The target is a DUF2188 domain-containing protein from Kribbella: MDDVETYYDDGEWKCRWVNGREPFASGTDMSRLIAQGATVAHWYAVDHIIRDADGAIIERNSYRNAGDCSEPLLDSHRKSATPRRASA

The starting binder is a nanobody, numbered sequentially along its chain: QVQLVESGGGLVQPGGRLRLSCAASGFTFSDYLMQWYRQSPGTERELVAAIGNDGNRTDYGDSVKGRFTISRDNAKTTVYLEMNSLKPEDTATYYCSAISPRSNYWGRGTQVTVSS

The predicted pose of the binder on its target:
Amino acid sequence: MDDVETYYDDGEWKCRWVNGREPFASGTDMSRLIAQGATVAHWYAVDHIIRDADGAIIERNSYRNAGDCSEPLLDSHRKSATPRRASA
Amino acid sequence: QVQLVESGGGLVQPGGRLRLSCAASGFTFSDYLMQWYRQSPGTERELVAAIGNDGNRTDYGDSVKGRFTISRDNAKTTVYLEMNSLKPEDTATYYCSAISPRSNYWGRGTQVTVSS
Repeated sequence: MDDVETYYDDGEWKCRWVNGREPFASGTDMSRLIAQGATVAHWYAVDHIIRDADGAIIERNSYRNAGDCSEPLLDSHRKSATPRRASA
Repeated sequence: QVQLVESGGGLVQPGGRLRLSCAASGFTFSDYLMQWYRQSPGTERELVAAIGNDGNRTDYGDSVKGRFTISRDNAKTTVYLEMNSLKPEDTATYYCSAISPRSNYWGRGTQVTVSS
């Protein structure tokens, strides 16, 4: 349970630790919840899993190795970035 | 016996400033990411600011960036929110929260009212 996911549930976008019991963030704006999840995942050096409203993974960004090429995500620096599919 | 207690809220005129504090106890404070949220009646909770375990990383919601500053003092187990250039739309109950892979905690909130 050490990765972070942004997901849709109960009419809202939420962030939680994967297999965690409760979300640590929620709201109606997908882009804001993606940014919030990315910040936490970055700061804890884990993956950030982004799911669509049906639960399918559409993007996974890894922060596990400091030298990876994924851009660090902060609320002001990544909002509006085009989502990438997580199929790779 | 975990507690997060917010204080420092109040009534202030537009353009004014306030400083909020959140005193924490009952857990290892330096293991937790700390956040400030706010909520007005009839609206959803909005992330205001976040600060990493050691205080070196911060992030802000777009609506408060440049006006609010989050900080923490791990020796005093307290997180702060310095609010400047306050606007009526900043009126809300402000909550602190503590986040880790193990658990999440929420405070009871302190009221901030900005009115002319």

Nothing here was measured: every structure and every effect on binding is a computed prediction.

What happens if the binder takes A50→G and T58→P in CDR2, where A50 rests against the target's W43 and T58 only grazes it? The variant ranks lower and has no reliable pose. Glycine removes a methyl group and proline constrains the backbone, so either could unsettle this surface.

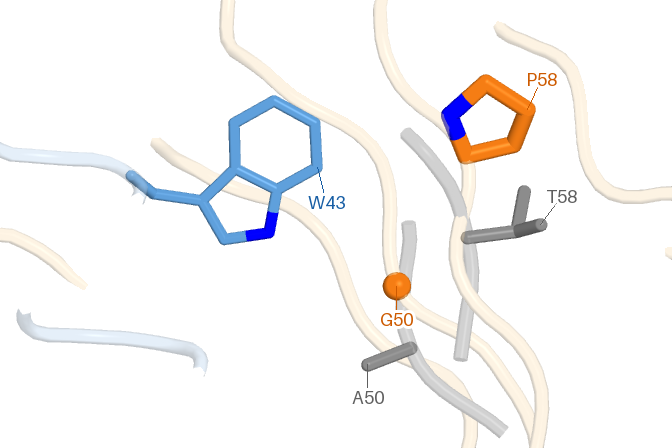
A50→G and T58→P near target W43, with old side chains gray, new ones orange and target residues blue. Dashes in these pictures mark polar contacts in a single prediction; the discussion ignores those that don't recur across predictions.

How about N53→S and R57→G in CDR2? N53 has no lasting contact, while R57 hydrogen-bonds to target H42 and lies against W43. Binding is predicted to weaken, and no dependable pose emerges. Losing the arginine side chain is the likelier cause, though the mutations are not tested separately.

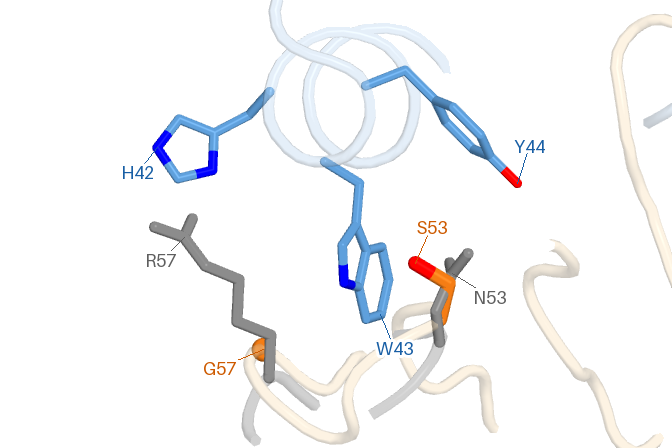
R57→G and N53→S with target H42, W43 and Y44.

What do L33→F in CDR1 and P101→L in CDR3 do? L33 nestles against target V40, W43 and Y44, and P101 against W17 and Y44. This variant ranks far lower, with its placement uncertain. Phenylalanine may crowd the helix, or the loop may miss proline's rigidity.

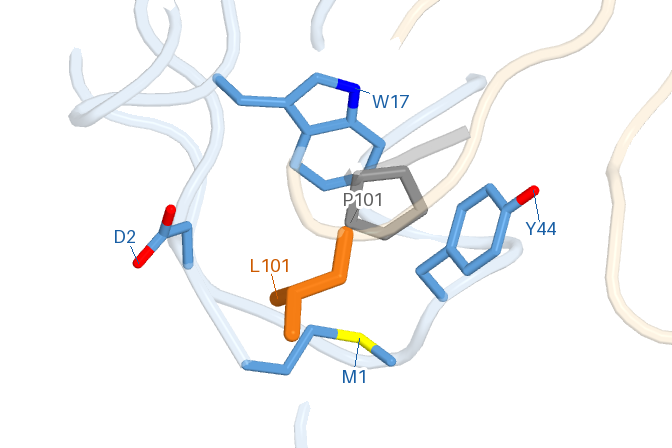
P101→L with target M1, D2, W17 and Y44.

And if L33→A shrinks that same leucine, while N104→T replaces a CDR3 residue lying on target F24? The pair is predicted to impair binding, leaving no trustworthy pose. Alanine probably fills too little of the hydrophobic patch, although threonine may share the blame.

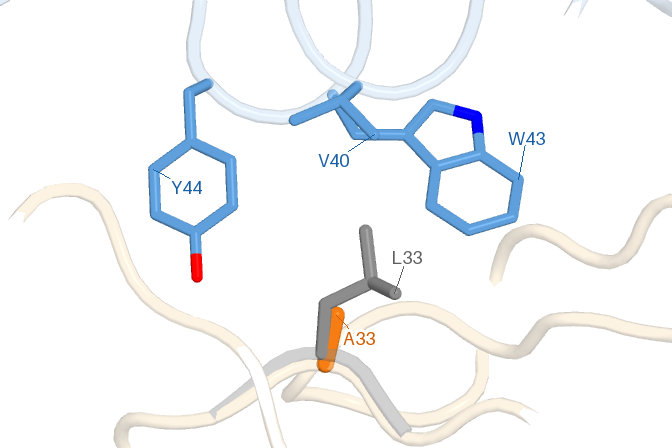
L33→A overlaid on the earlier design's pose, with target V40, W43 and Y44.

What about L33→I, again facing target V40, W43 and Y44, with S100→F in CDR3, where the backbone hydrogen-bonds to target W17? The variant ranks higher and becomes the working design. I33 retains leucine's packing and adds a backbone hydrogen bond to Y44. F100 keeps the W17 bond and leans on Y44, while the binder's P101 reaches target D2. A closer fit around Y44 may explain the gain, but neither mutation can claim it alone.

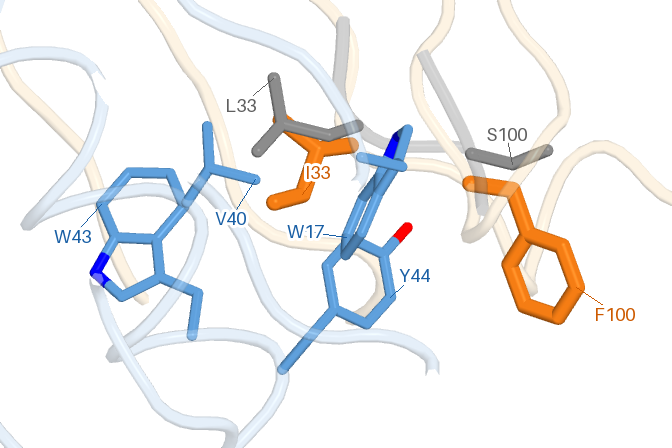
L33→I and S100→F with target W17, V40, W43 and Y44.

How do T58→S and N104→R fare? T58 brushes target W43, and N104 now hydrogen-bonds to target W17 and the E22 backbone while resting on F24. Predicted binding is much weaker, and the pose is unresolved. Arginine may be too long for a place where asparagine's short amide fits.

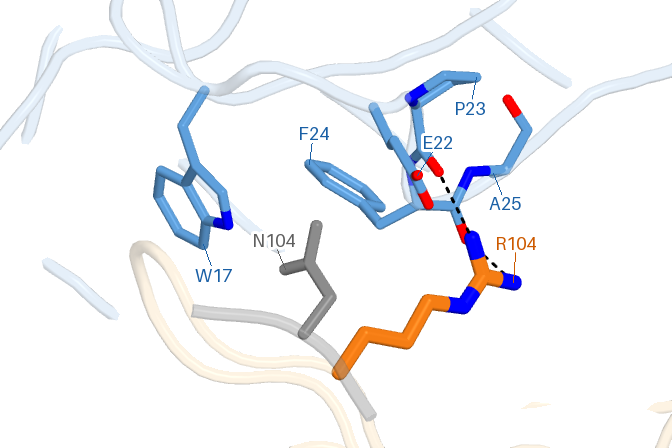
N104→R with target W17, E22, P23, F24 and A25.

What follows from G52→N and N53→R in CDR2, where G52 skims target W43 and N53 holds no steady contact? The variant is predicted to bind more tightly, and both mutations join the working design. N52 now lies against W43 and R53 against Y44, plausibly covering more of these aromatic rings. Elsewhere, the binder's E44 gains a salt bridge to target R32, its P101 trades D2 for M1, and its R57 loses a hydrogen bond to the W43 backbone.

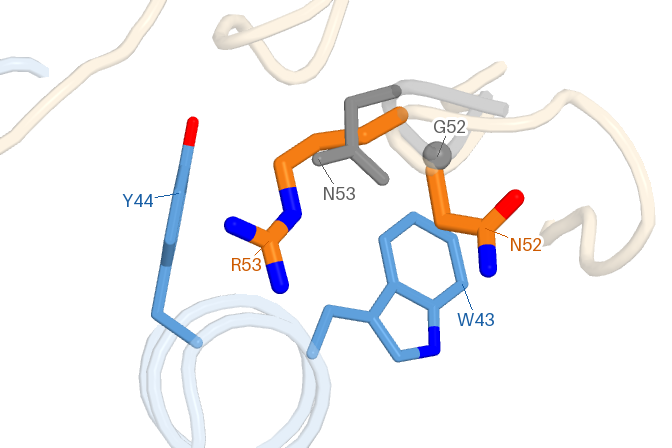
G52→N and N53→R with target W43 and Y44.

What if CDR3 takes P101→M and N104→Q? P101 touches target M1, W17 and Y44, while N104 bonds to W17 and sits on F24. The ranking drops sharply, and no pose is convincing. Both replacements are longer and more flexible, which may disturb the loop's fit around W17.

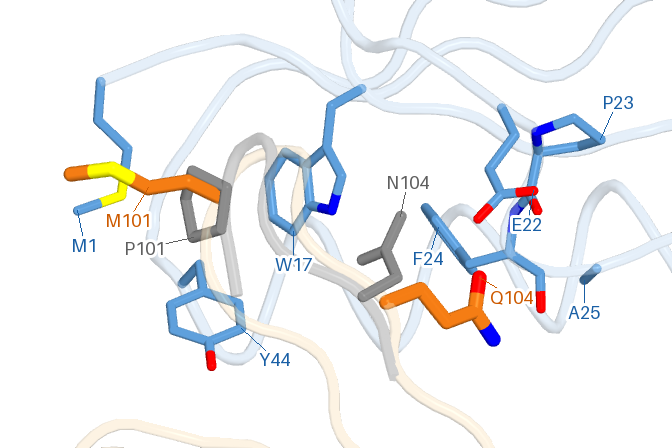
P101→M and N104→Q overlaid on the earlier design's pose, with target residues including W17, F24 and Y44.

How does the loop respond to P101→F at that same proline, with F100→D replacing a residue that packs against target Y44 and bonds through its backbone to W17? This variant ranks lower. D100 preserves those contacts, but F101 keeps M1 and W17 without Y44, and the binder's N104 loses its W17 bond. Although binder R53 gains a bond to the W43 backbone, the loop probably fits less well.

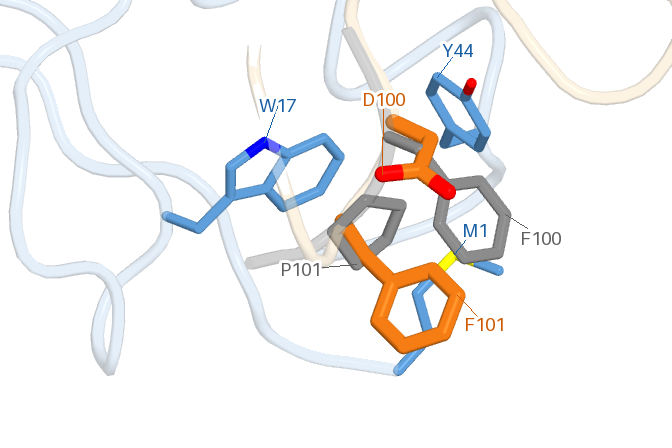
P101→F and F100→D with target M1, W17 and Y44.

Now consider R57→Y and N104→V: what comes of replacing an arginine lying on target W43 and an asparagine that bonds to W17 and touches F24? They are predicted to impair binding. Y57 touches W43 and L73, while V104 keeps F24 but has no side-chain group to bond with W17. The binder forms new polar contacts with target F24, S26 and E12, yet loses its R32 salt bridge and D59's packing on W43. These losses apparently outweigh the gains.

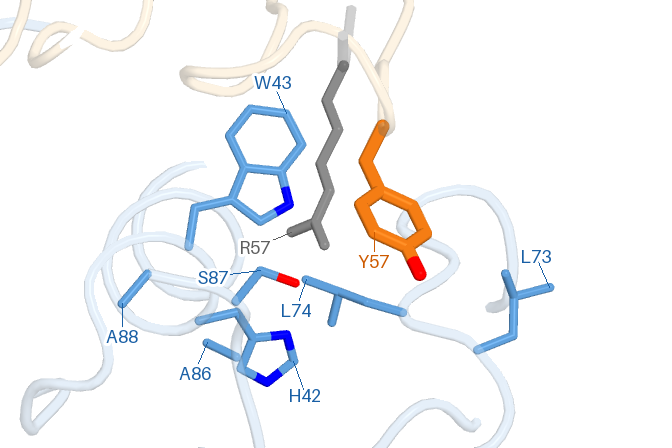
R57→Y with target residues including H42, W43 and L73.

What about Y32→G in CDR1 with F100→I? Y32 hardly meets target Y44, whereas F100 packs against it and bonds to W17. The ranking is essentially unchanged, and the working design stays. I100 keeps the backbone bond but leaves Y44. Binder P101 and N104 lose contacts with W17, while R53 and N104 gain bonds to the target's backbone. Neither aromatic side chain appears essential.

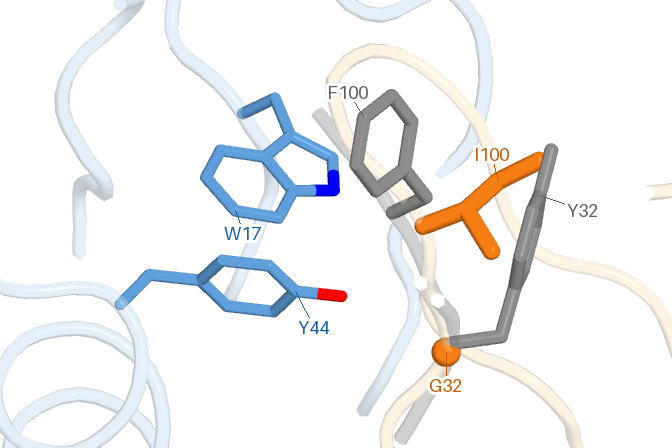
F100→I and Y32→G with target W17 and Y44.

What happens with I99→V and F100→S, which restores the starting serine? I99 packs against target W17, F24 and V40 and bonds through its backbone to Y44, while F100 contacts W17 and Y44. Binding is predicted to improve, making this the working design. V99 gives up V40 and S100 gives up Y44, but the backbone bonds survive. Binder R53 gains a bond to the W43 backbone, and the R32 salt bridge disappears. Smaller side chains may let the loop settle better, though the contacts alone do not explain the gain.

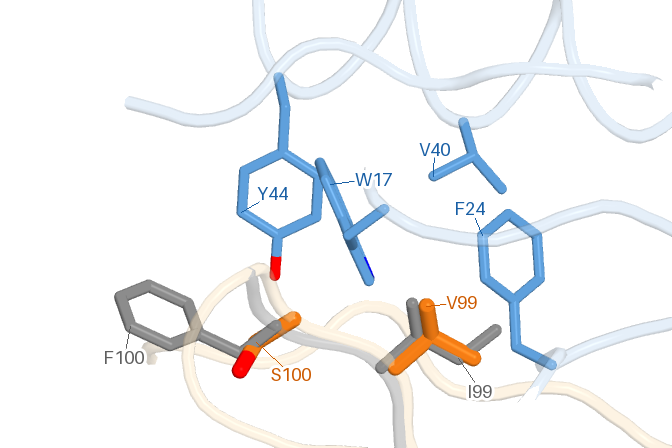
I99→V and F100→S with target W17, F24, V40 and Y44.

Where do I51→E in CDR2 and S100→T lead, given that I51 grazes target W43 and the S100 backbone bonds to W17? The variant ranks far lower. Those contacts persist, but binder D31 loses its bond to target Y44, Y37 its bond to Q36, and E44 its packing on T28. Position 51 usually points into a nanobody's core, so a charge there might distort the binding face.

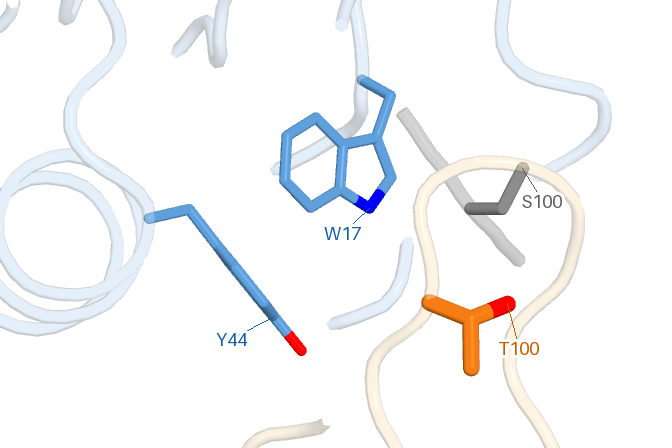
S100→T with target W17 and Y44.

How about Q35→T in CDR1 and D59→Y in CDR2? Q35 just reaches target V40, while D59 hydrogen-bonds to T39 and lies against W43. The variant is predicted to bind more weakly. T35 makes no lasting contact, and Y59 packs against T39, W43 and L74 without the hydrogen bond. Extra bulk may be a poor substitute for that polar link.

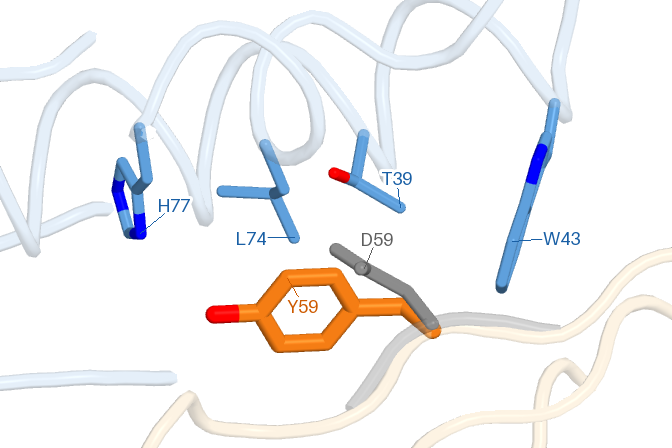
D59→Y with target T39, W43, L74 and H77, the old binder overlaid on the new pose.

What if D31→E in CDR1 accompanies N104→R? The D31 backbone bonds to target Y44, and N104 engages W17, E22 and F24. Predicted binding suffers greatly, with no reliable pose. Both variants carrying R104 fall steeply despite different partner mutations, which casts suspicion on the arginine.

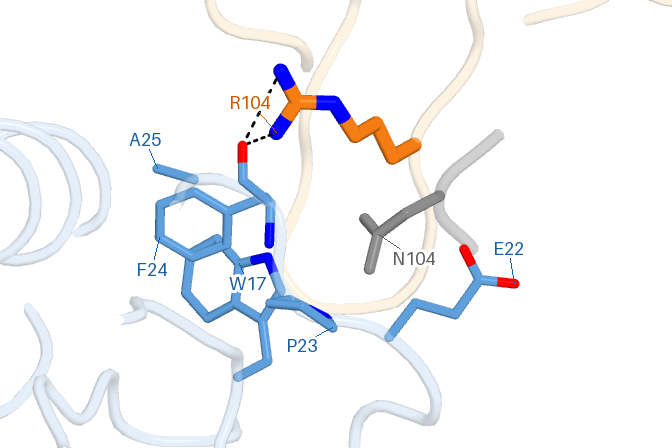
N104→R with target W17, E22, P23, F24 and A25.

What do A50→V and R57→H do, when both old residues touch target W43 and R57 also bonds to H42? The pair ranks much lower. W43 stays in contact with both, but the H42 bond goes, and binder D59 lets go of T39 and W43. Binder Q35 and Y37 gain contacts, while its E44 approaches the like-charged target E12. A bulkier valine or a shorter histidine may shift the binder along the helix.

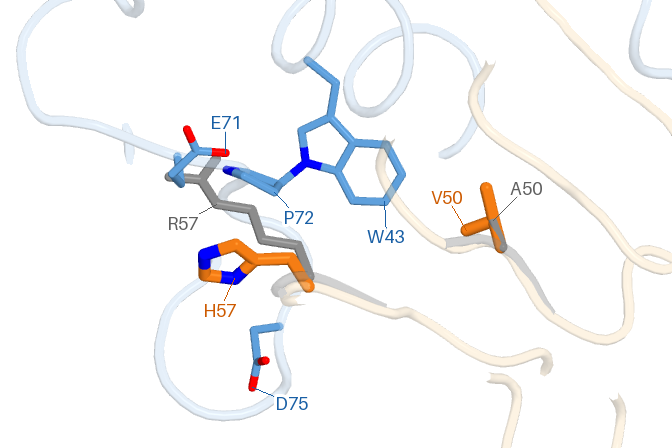
R57→H and A50→V with target W43, E71, P72 and D75, the old binder overlaid on the new pose.

And I51→M with N52→V, where I51 skims target W43 and N52 rests against it? These are predicted to impair binding severely, and the pose is uncertain. Methionine might disturb the packing beneath CDR2, or branched valine might distort the loop.

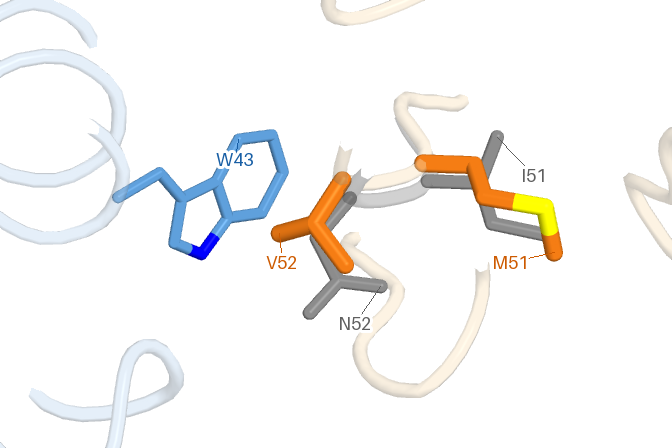
N52→V and I51→M with target W43.

What comes of Y32→I and S100→D, with Y32 brushing target Y44 and the S100 backbone bonded to W17? The variant ranks lower. Both contacts remain, but binder D31 and D59 lose their bonds to Y44 and T39. Both variants with D100 rank lower, hinting that a negative charge is unwelcome here.

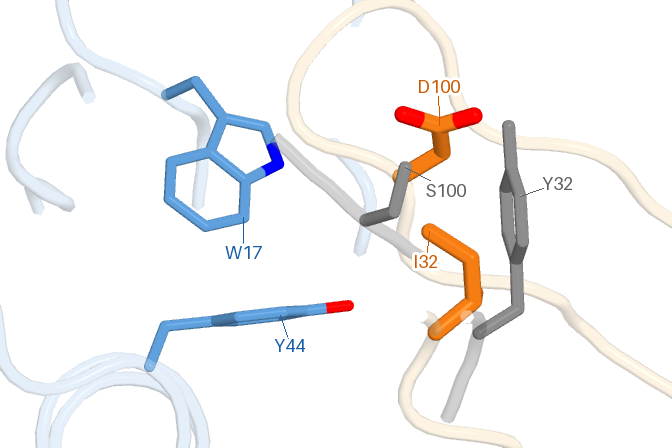
S100→D and Y32→I with target W17 and Y44.

The best design carries L33→I, G52→N, N53→R and I99→V, with serine back at position 100. It ranks far higher than the start, and its interface is predicted with confidence: QVQLVESGGGLVQPGGRLRLSCAASGFTFSDYIMQWYRQSPGTERELVAAINRDGNRTDYGDSVKGRFTISRDNAKTTVYLEMNSLKPEDTATYYCSAVSPRSNYWGRGTQVTVSS

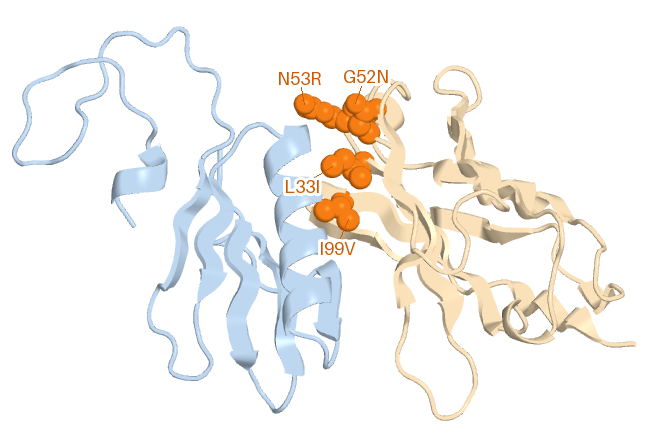
The final complex, with the target pale blue, the binder pale orange and side chains that differ from the start as orange spheres.

So what does this target want? The predictions favor close coverage of its helical V40, W43 and Y44: a medium aliphatic side chain at binder position 33, alanine at 50, and N52 and R53 against the rings. Binder R57 and D59 add hydrogen bonds to target H42 and T39, while framework residues Y37, L47 and E44 hold target Q36, G27 and T28.

Around target W17 and F24, the predictions favor a compact CDR3, with valine at 99, serine at 100, proline at 101 and asparagine at 104. Backbone bonds from binder positions 31, 33 and 99 to Y44, and from 100 to W17, complete the interface.

Because mutations came in pairs, each warning is an inference. Still, the predictions argue against replacing binder A50, I51, R57, D59, P101 or N104, against a tiny or aromatic residue at 33, and against aspartate at 100. Above all, they disfavor long side chains at 104.